The target is a bacterial response regulatory domain-containing protein.

Target sequence: MNPKRLLIVDDEPGFGEFVRRVALTLDYEVTVTTHGQAFQKCYAEVQPTLIIVDMIMPDIDGNELVLWTLQQGYTNDLIITTGYGTDYAQEAKTLAEFMGLRTVTTLVKPVALPQLRAALSRQNPP

Starting minibinder sequence: NPNTPEDRADLAIIRPLMKELNAILAKLADRSYSGKTRKELFAQLFEVIYKVDGILEAMARRAQ

Structure prediction before any mutation:
């Protein structure tokens, strides 16, 4: 099993493919999903070491998906992406950190390549 | 030090808040709650989290 396993959910396929391209240069195995149900279905099979959740999706509340993920026992790295309204991403970050995650990063779209590369490189918690 | 009168008072406040938090989480794990009710439960959850985090931060600053 690849030690770097990225699972991303974002309803914008172009963003998911952008992330895939960058993450492959960092030796990630990447699974891209475009709606919450697909993400939930893939989770157990992927066994991700990094999750990227976009908060702005039409089919599911981002907080619902973050909570669901935490309730599955997820303890690895989490990146939260959003558009405007950084408070919404901050809510999800607060929830995740309160539930015990130590490495929660927020990114506001549009995400520049250096920002994304830096976020994907931060995998080693203390 | 974590045994100051202020810290003990804060922990006494946190304890029932954690109980409330766990009750809200249990409701959110129950998929029979829907739509509007779930949004209200998330609002309550964040309110409790912000209260607990505020108290914990105050305790941490006192320990510095």

Every structure and binding effect described here is predicted by computation, not measured.

## Step 1: D53F

The binder's D53, on helix 2, lies against the target's F98. What does D53F do? It is predicted to impair binding, so the starting design stays. The new ring contacts the target's T94 as well as F98, and these contacts alone do not explain the loss.

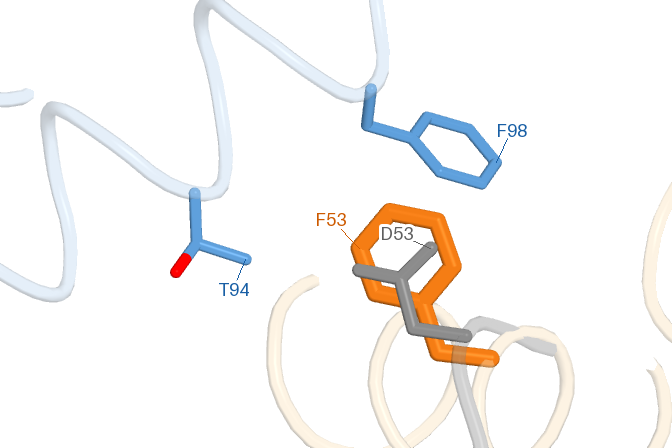
D53F beside the target's T94 and F98, with the old side chain gray, the new one orange and target residues blue. These views use one predicted model apiece and draw its polar contacts as dashes; only those that persist from model to model count as bonds in the text.

## Step 2: L21V+R38K+F46L

The binder's L21 touches the target's F98, R38 forms a salt bridge with its E64, and F46 rests on its N63, E91 and L95. How does L21V+R38K+F46L fare? Predicted affinity falls sharply, and no reliable bound arrangement emerges. Smaller side chains may leave gaps, but the three effects cannot be separated.

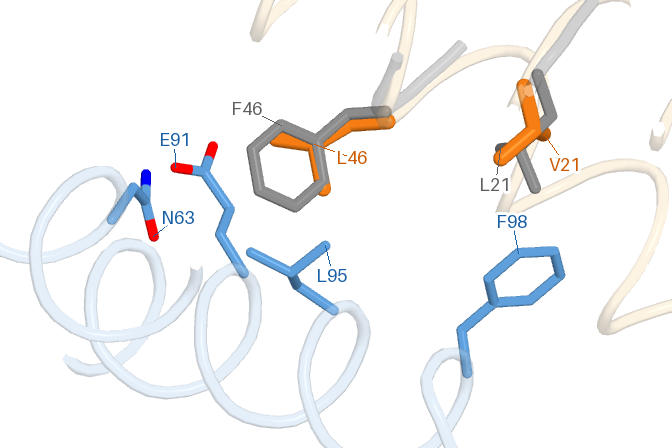
F46L and L21V with the target's N63, E91, L95 and F98.

## Step 3: F42H+L45I+F46N

On binder helix 2, F42 covers the target's N63, E64 and L67, L45 grazes its L95, and F46 meets its N63, E91 and L95. What follows from F42H+L45I+F46N? The result is a large predicted loss, with the binder's placement uncertain. Making two aromatic positions polar probably removes hydrophobic packing, though no mutation is isolated here.

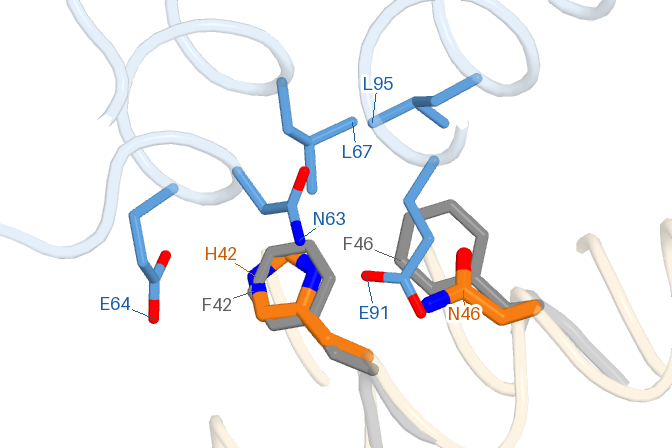
F42H and F46N overlaid on the earlier pose, with the target's N63, E64, L67, E91 and L95.

## Step 4: F46V

What if F46V alone changes the ring resting on the target's N63, E91 and L95? This is computed to be strongly unfavorable, and no convincing complex is found. Valine is hydrophobic, but probably too short to span the same surface, and it suits a helix less well.

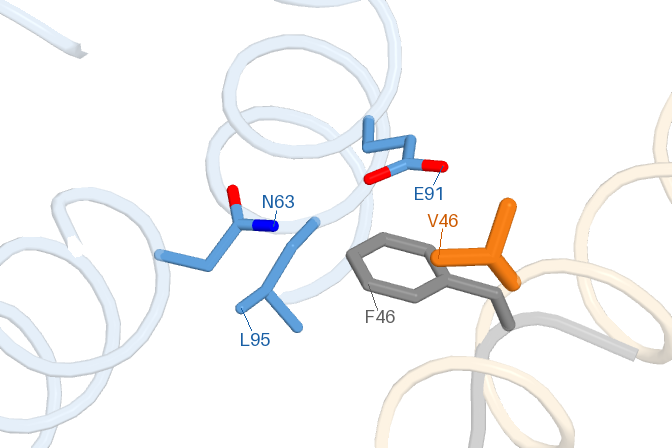
F46V with the target's N63, E91 and L95.

## Step 5: A29L

The binder's A29, on helix 1, just brushes the target's Q71. How does the bulkier A29L compare? It is predicted to weaken binding. Leucine reaches the target's L67 and Q71. Elsewhere, the binder's L25 gains contact with the target's F98 and I49 with its T94, while V52 loses F98. The added bulk may shift the binder into a poorer overall fit.

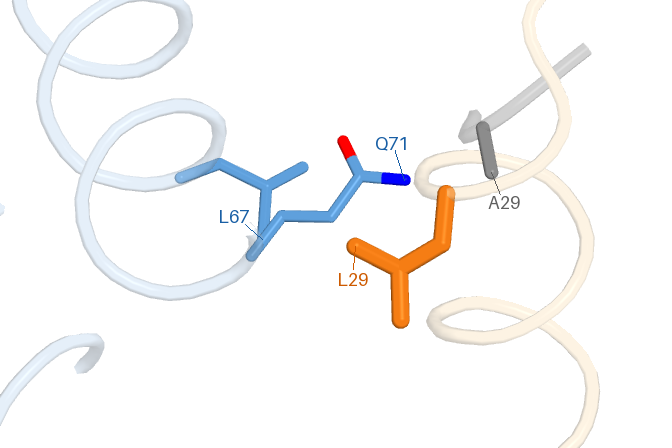
A29L with the target's L67 and Q71.

## Step 6: D53L

What happens when D53L puts leucine in place of the aspartate lying against the target's F98? Predicted affinity rises, and this becomes the best design so far. Leucine keeps the same partner, and a nonpolar side chain plausibly suits that ring better than a charged one. Since phenylalanine here gives a predicted loss, size or shape seems to matter too.

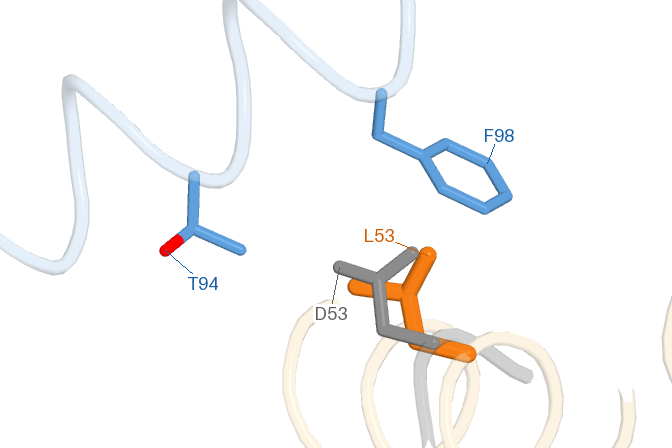
D53L with the target's T94 and F98.

## Step 7: F42N

With D53L carried forward, the binder's F42 still covers the target's N63, E64 and L67. What is the effect of F42N? It is predicted to impair binding severely, leaving no trustworthy pose. Although two of those partners are polar, a small amide probably cannot replace the broad ring against L67 and the carbon atoms of its neighbors.

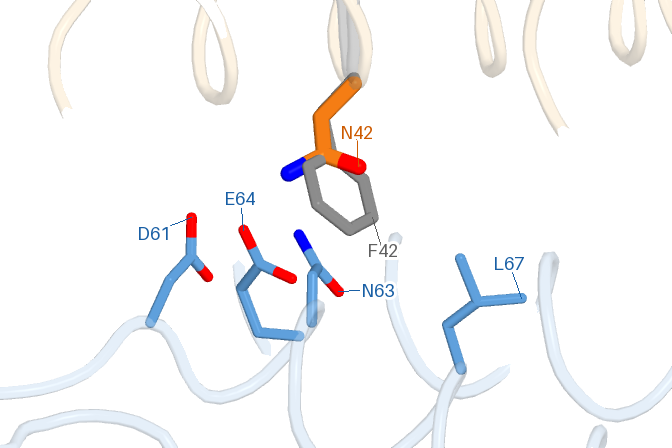
F42N overlaid on the earlier pose, with the target's D61, N63, E64 and L67.

## Step 8: L21H

From helix 1, the binder's L21 leans on the target's F98. Does L21H change anything? It brings a predicted loss. Histidine still meets F98, and the binder's M18 now does too, but a polar ring may be costly to bury in this nonpolar patch.

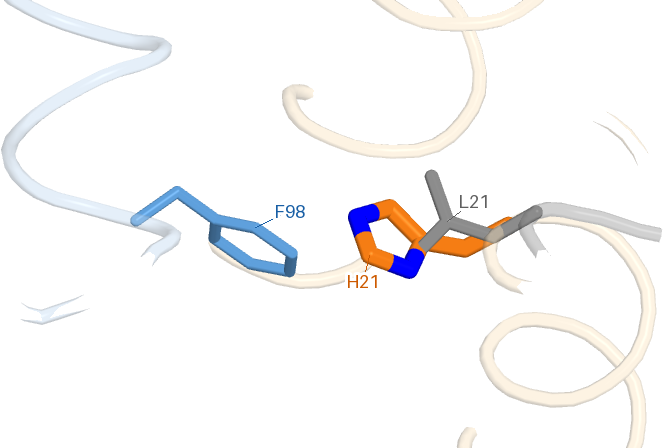
L21H with the target's F98.

## Step 9: F46N

The binder's F46 lies across the target's N63, E91 and L95. How does F46N behave by itself? Predicted affinity drops steeply, and the binder cannot be placed reliably. Together with F46V, this suggests that a small side chain, polar or not, covers too little of this site.

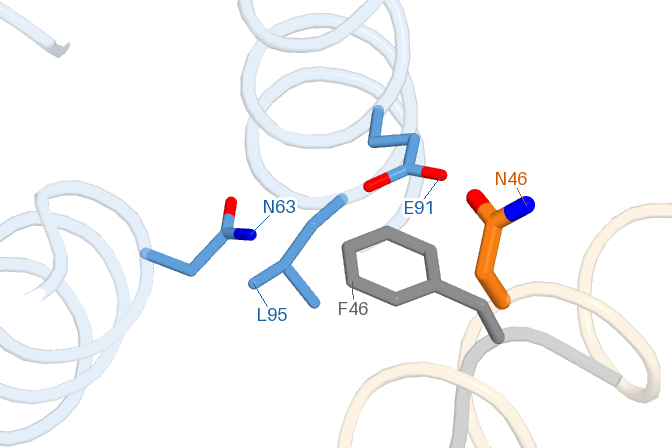
F46N with the target's N63, E91 and L95.

## Step 10: R31E

In the binder's loop, R31 makes a salt bridge with the target's E64. What does reversing the charge with R31E do? Predicted binding stays about the same, and the mutation is not kept. Glutamate finds no lasting partner on the target. The lost bridge apparently contributes little, perhaps because water competes for it.

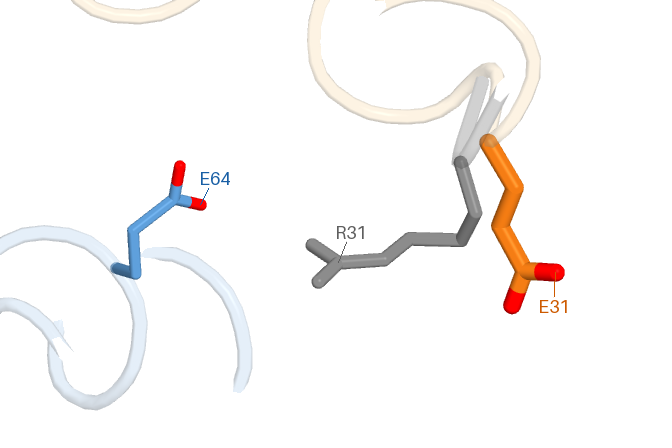
R31E with the target's E64.

## Step 11: Q44K

The binder's Q44 sits on helix 2 without any persistent target contact. Does Q44K matter? It is computed to be roughly neutral and is left behind. Lysine also stays clear of the target, probably facing solvent. The contact between the binder's Y50 and the target's T94 disappears at no evident cost.

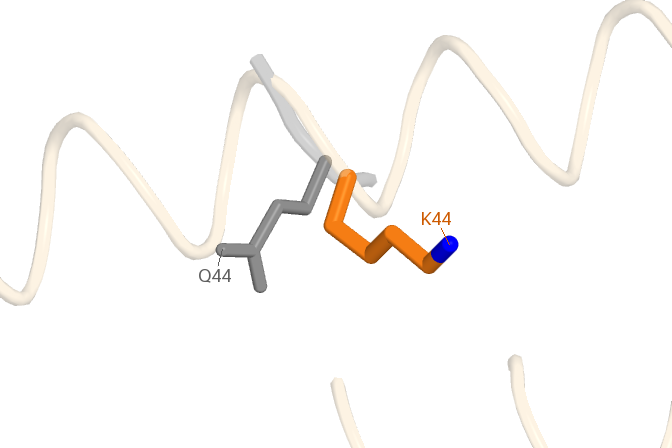
Q44K, with no target residue near enough to draw.

## Step 12: I49E

In the best design so far, I49 on helix 2 presses against the target's F98. What comes of I49E? It is predicted to weaken binding greatly, and no dependable pose remains. The likely reason is that glutamate gives up nonpolar packing and must shed water to sit against the ring.

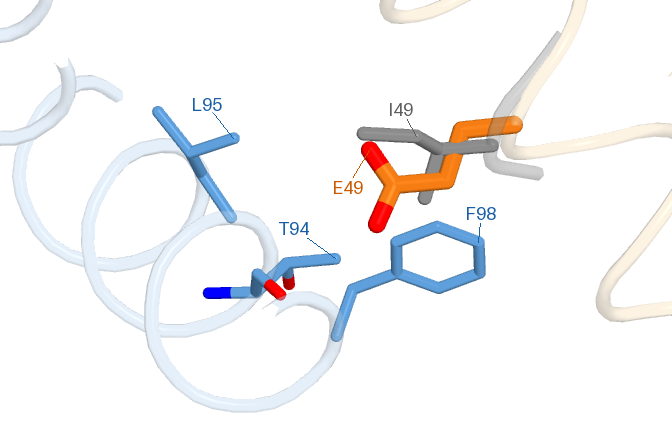
I49E overlaid on the earlier pose, with the target's T94, L95 and F98.

## Step 13: P16V

The binder's P16 lies in helix 1 and has no stable contact with the target. How does P16V turn out? Predicted affinity barely moves, so proline stays. Valine does not engage the target either. The binder's M18 gains contact with the target's F98, and L25 forms a backbone hydrogen bond to its Q71, but these seem to be minor adjustments.

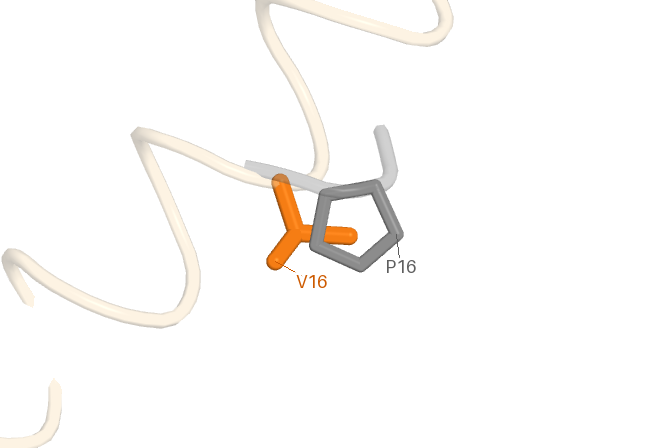
P16V, with no target residue within drawing range.

## Step 14: R38T

On helix 2, the binder's R38 lies along the target's E64 and forms a salt bridge with it. What does R38T bring? It is computed to be unfavorable. Threonine only grazes E64, probably being too short, and has no charge to pair with it. Compared with step 10, this suggests that two bridges to one glutamate can differ in value.

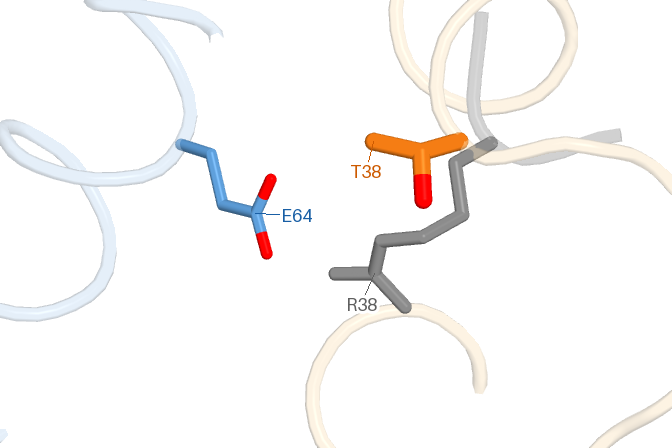
R38T with the target's E64.

## Step 15: A29Q+R38N+F42K

The binder's A29 skims the target's Q71, R38 pairs with its E64, and F42 covers its N63, E64 and L67. Where does A29Q+R38N+F42K lead? It gives a large predicted loss and no well-defined complex. Removing both the arginine and the ring is a plausible cause, given steps 7 and 14, but each mutation's share is unknown.

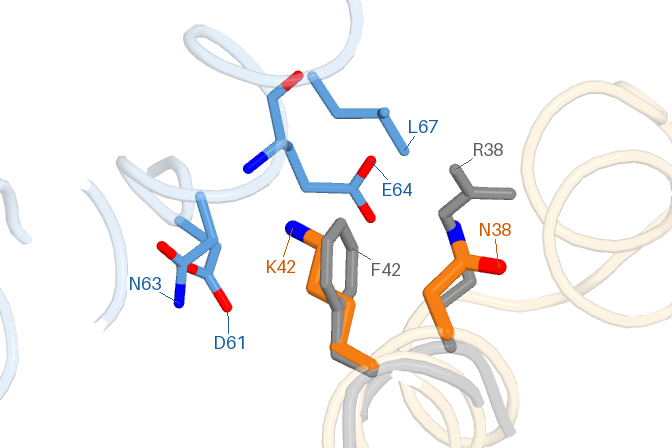
F42K and R38N overlaid on the earlier pose, with the target's D61, N63, E64 and L67.

## Step 16: L21F

What if L21F enlarges the binder leucine that leans on the target's F98? This is predicted to strengthen binding, and it joins D53L in the best design so far. Phenylalanine touches both F98 and M99 of the target, while the binder's M18 also settles against F98. Since histidine draws in M18 too, the benefit more likely comes from the larger nonpolar ring and its reach to M99.

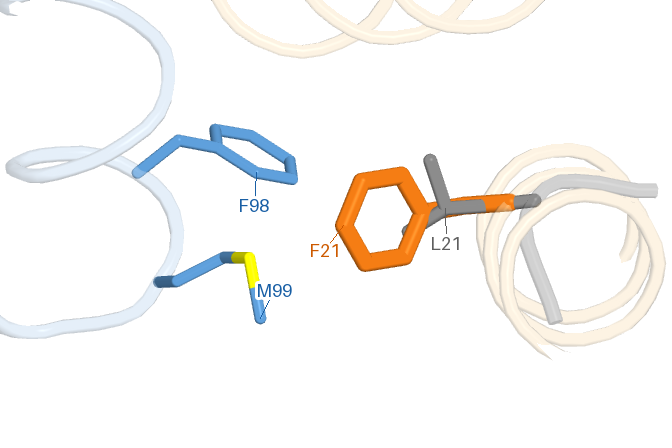
L21F with the target's F98 and M99.

## Step 17: R31Y

In the design carrying L21F+D53L, the loop residue R31 no longer holds a steady target contact. What does R31Y do here? Predicted binding is essentially unchanged, and arginine remains. Tyrosine brushes the target's E64, W68 and Q71, probably too lightly to matter by itself.

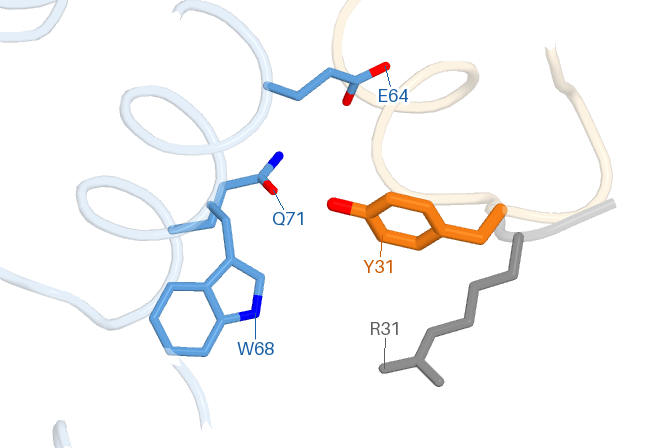
R31Y with the target's E64, W68 and Q71.

## Step 18: P16V

The binder's P16 still has no regular partner on the target. How does P16V fare with L21F on the same helix? Again predicted affinity holds about level, and the mutation is not adopted. Valine makes no lasting contact, which fits a position outside the interface.

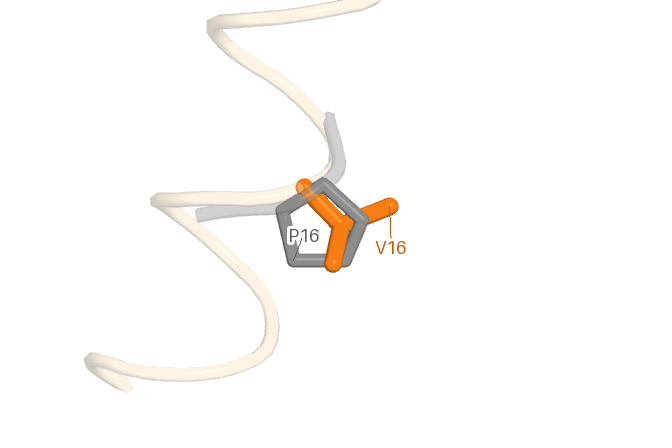
P16V, with no target residue close enough to show.

## Step 19: R31Y+G35K+L56R

Neither the binder's loop residue R31 nor G35 and L56 on helix 2 touch the target consistently. What is the effect of R31Y+G35K+L56R? It is predicted to improve binding, and all three mutations are kept. The binder's Y31 brushes the target's E64, W68 and Q71, R56 grazes its F98, and K35 has no steady partner. The binder's L25 also moves from the target's L67 to M99.

These light contacts do not clearly explain the gain. Replacing glycine may steady the helix, but G35K and L56R are not tested separately, and R31Y alone is about neutral, so no single mutation can take the credit.

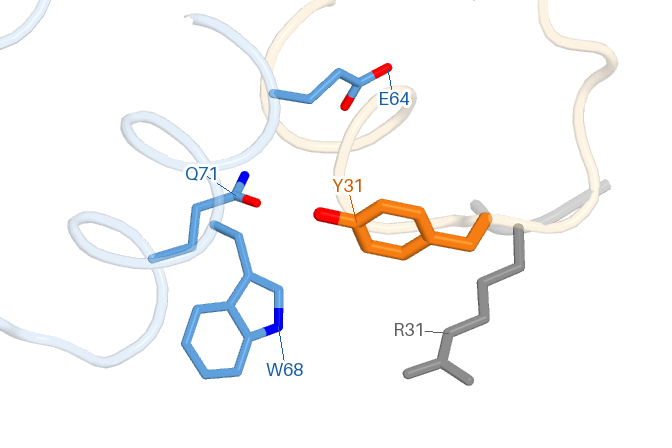
R31Y beside the target's E64, W68 and Q71.

## What the predictions favor

The best design overall carries L21F+R31Y+G35K+D53L+L56R. It is predicted to bind far better than the starting design, and its interface is modelled with confidence.

Final sequence: NPNTPEDRADLAIIRPLMKEFNAILAKLADYSYSKKTRKELFAQLFEVIYKVLGIREAMARRAQ

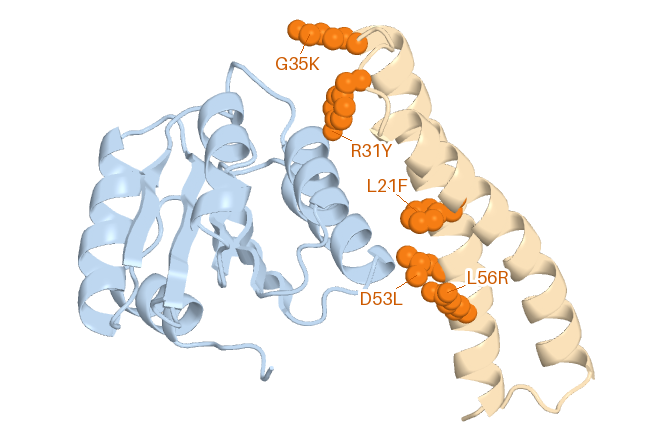
The whole final complex, with the target pale blue, the binder pale orange and side chains that differ from the start as orange spheres.

The predictions favor a nonpolar cluster around the target's F98, supplied by the binder's M18, F21, I49, V52 and L53. Among the residues tried, position 21 does best with phenylalanine, which also reaches the target's M99, and position 53 with leucine. Nearby, the binder's L25, L28 and Y50 meet the target's M99, L67 and T94 respectively, though no mutation tests them directly.

They also favor keeping large aromatic side chains at binder positions 42 and 46, with F42 over the target's N63, E64 and L67, and F46 over its N63, E91 and L95. At position 38, a long, positive arginine suits the target's E64. Binder positions 16, 31 and 44 tolerate the substitutions tried.

The largest predicted losses from single mutations come from small or polar replacements for the binder's F42 or F46 and from a negative charge at position 49. Histidine at 21, leucine at 29, threonine at 38 and phenylalanine at 53 are also disfavored. Several of these add contacts, so the fit and chemistry of a side chain appear to matter more than how many target residues it touches.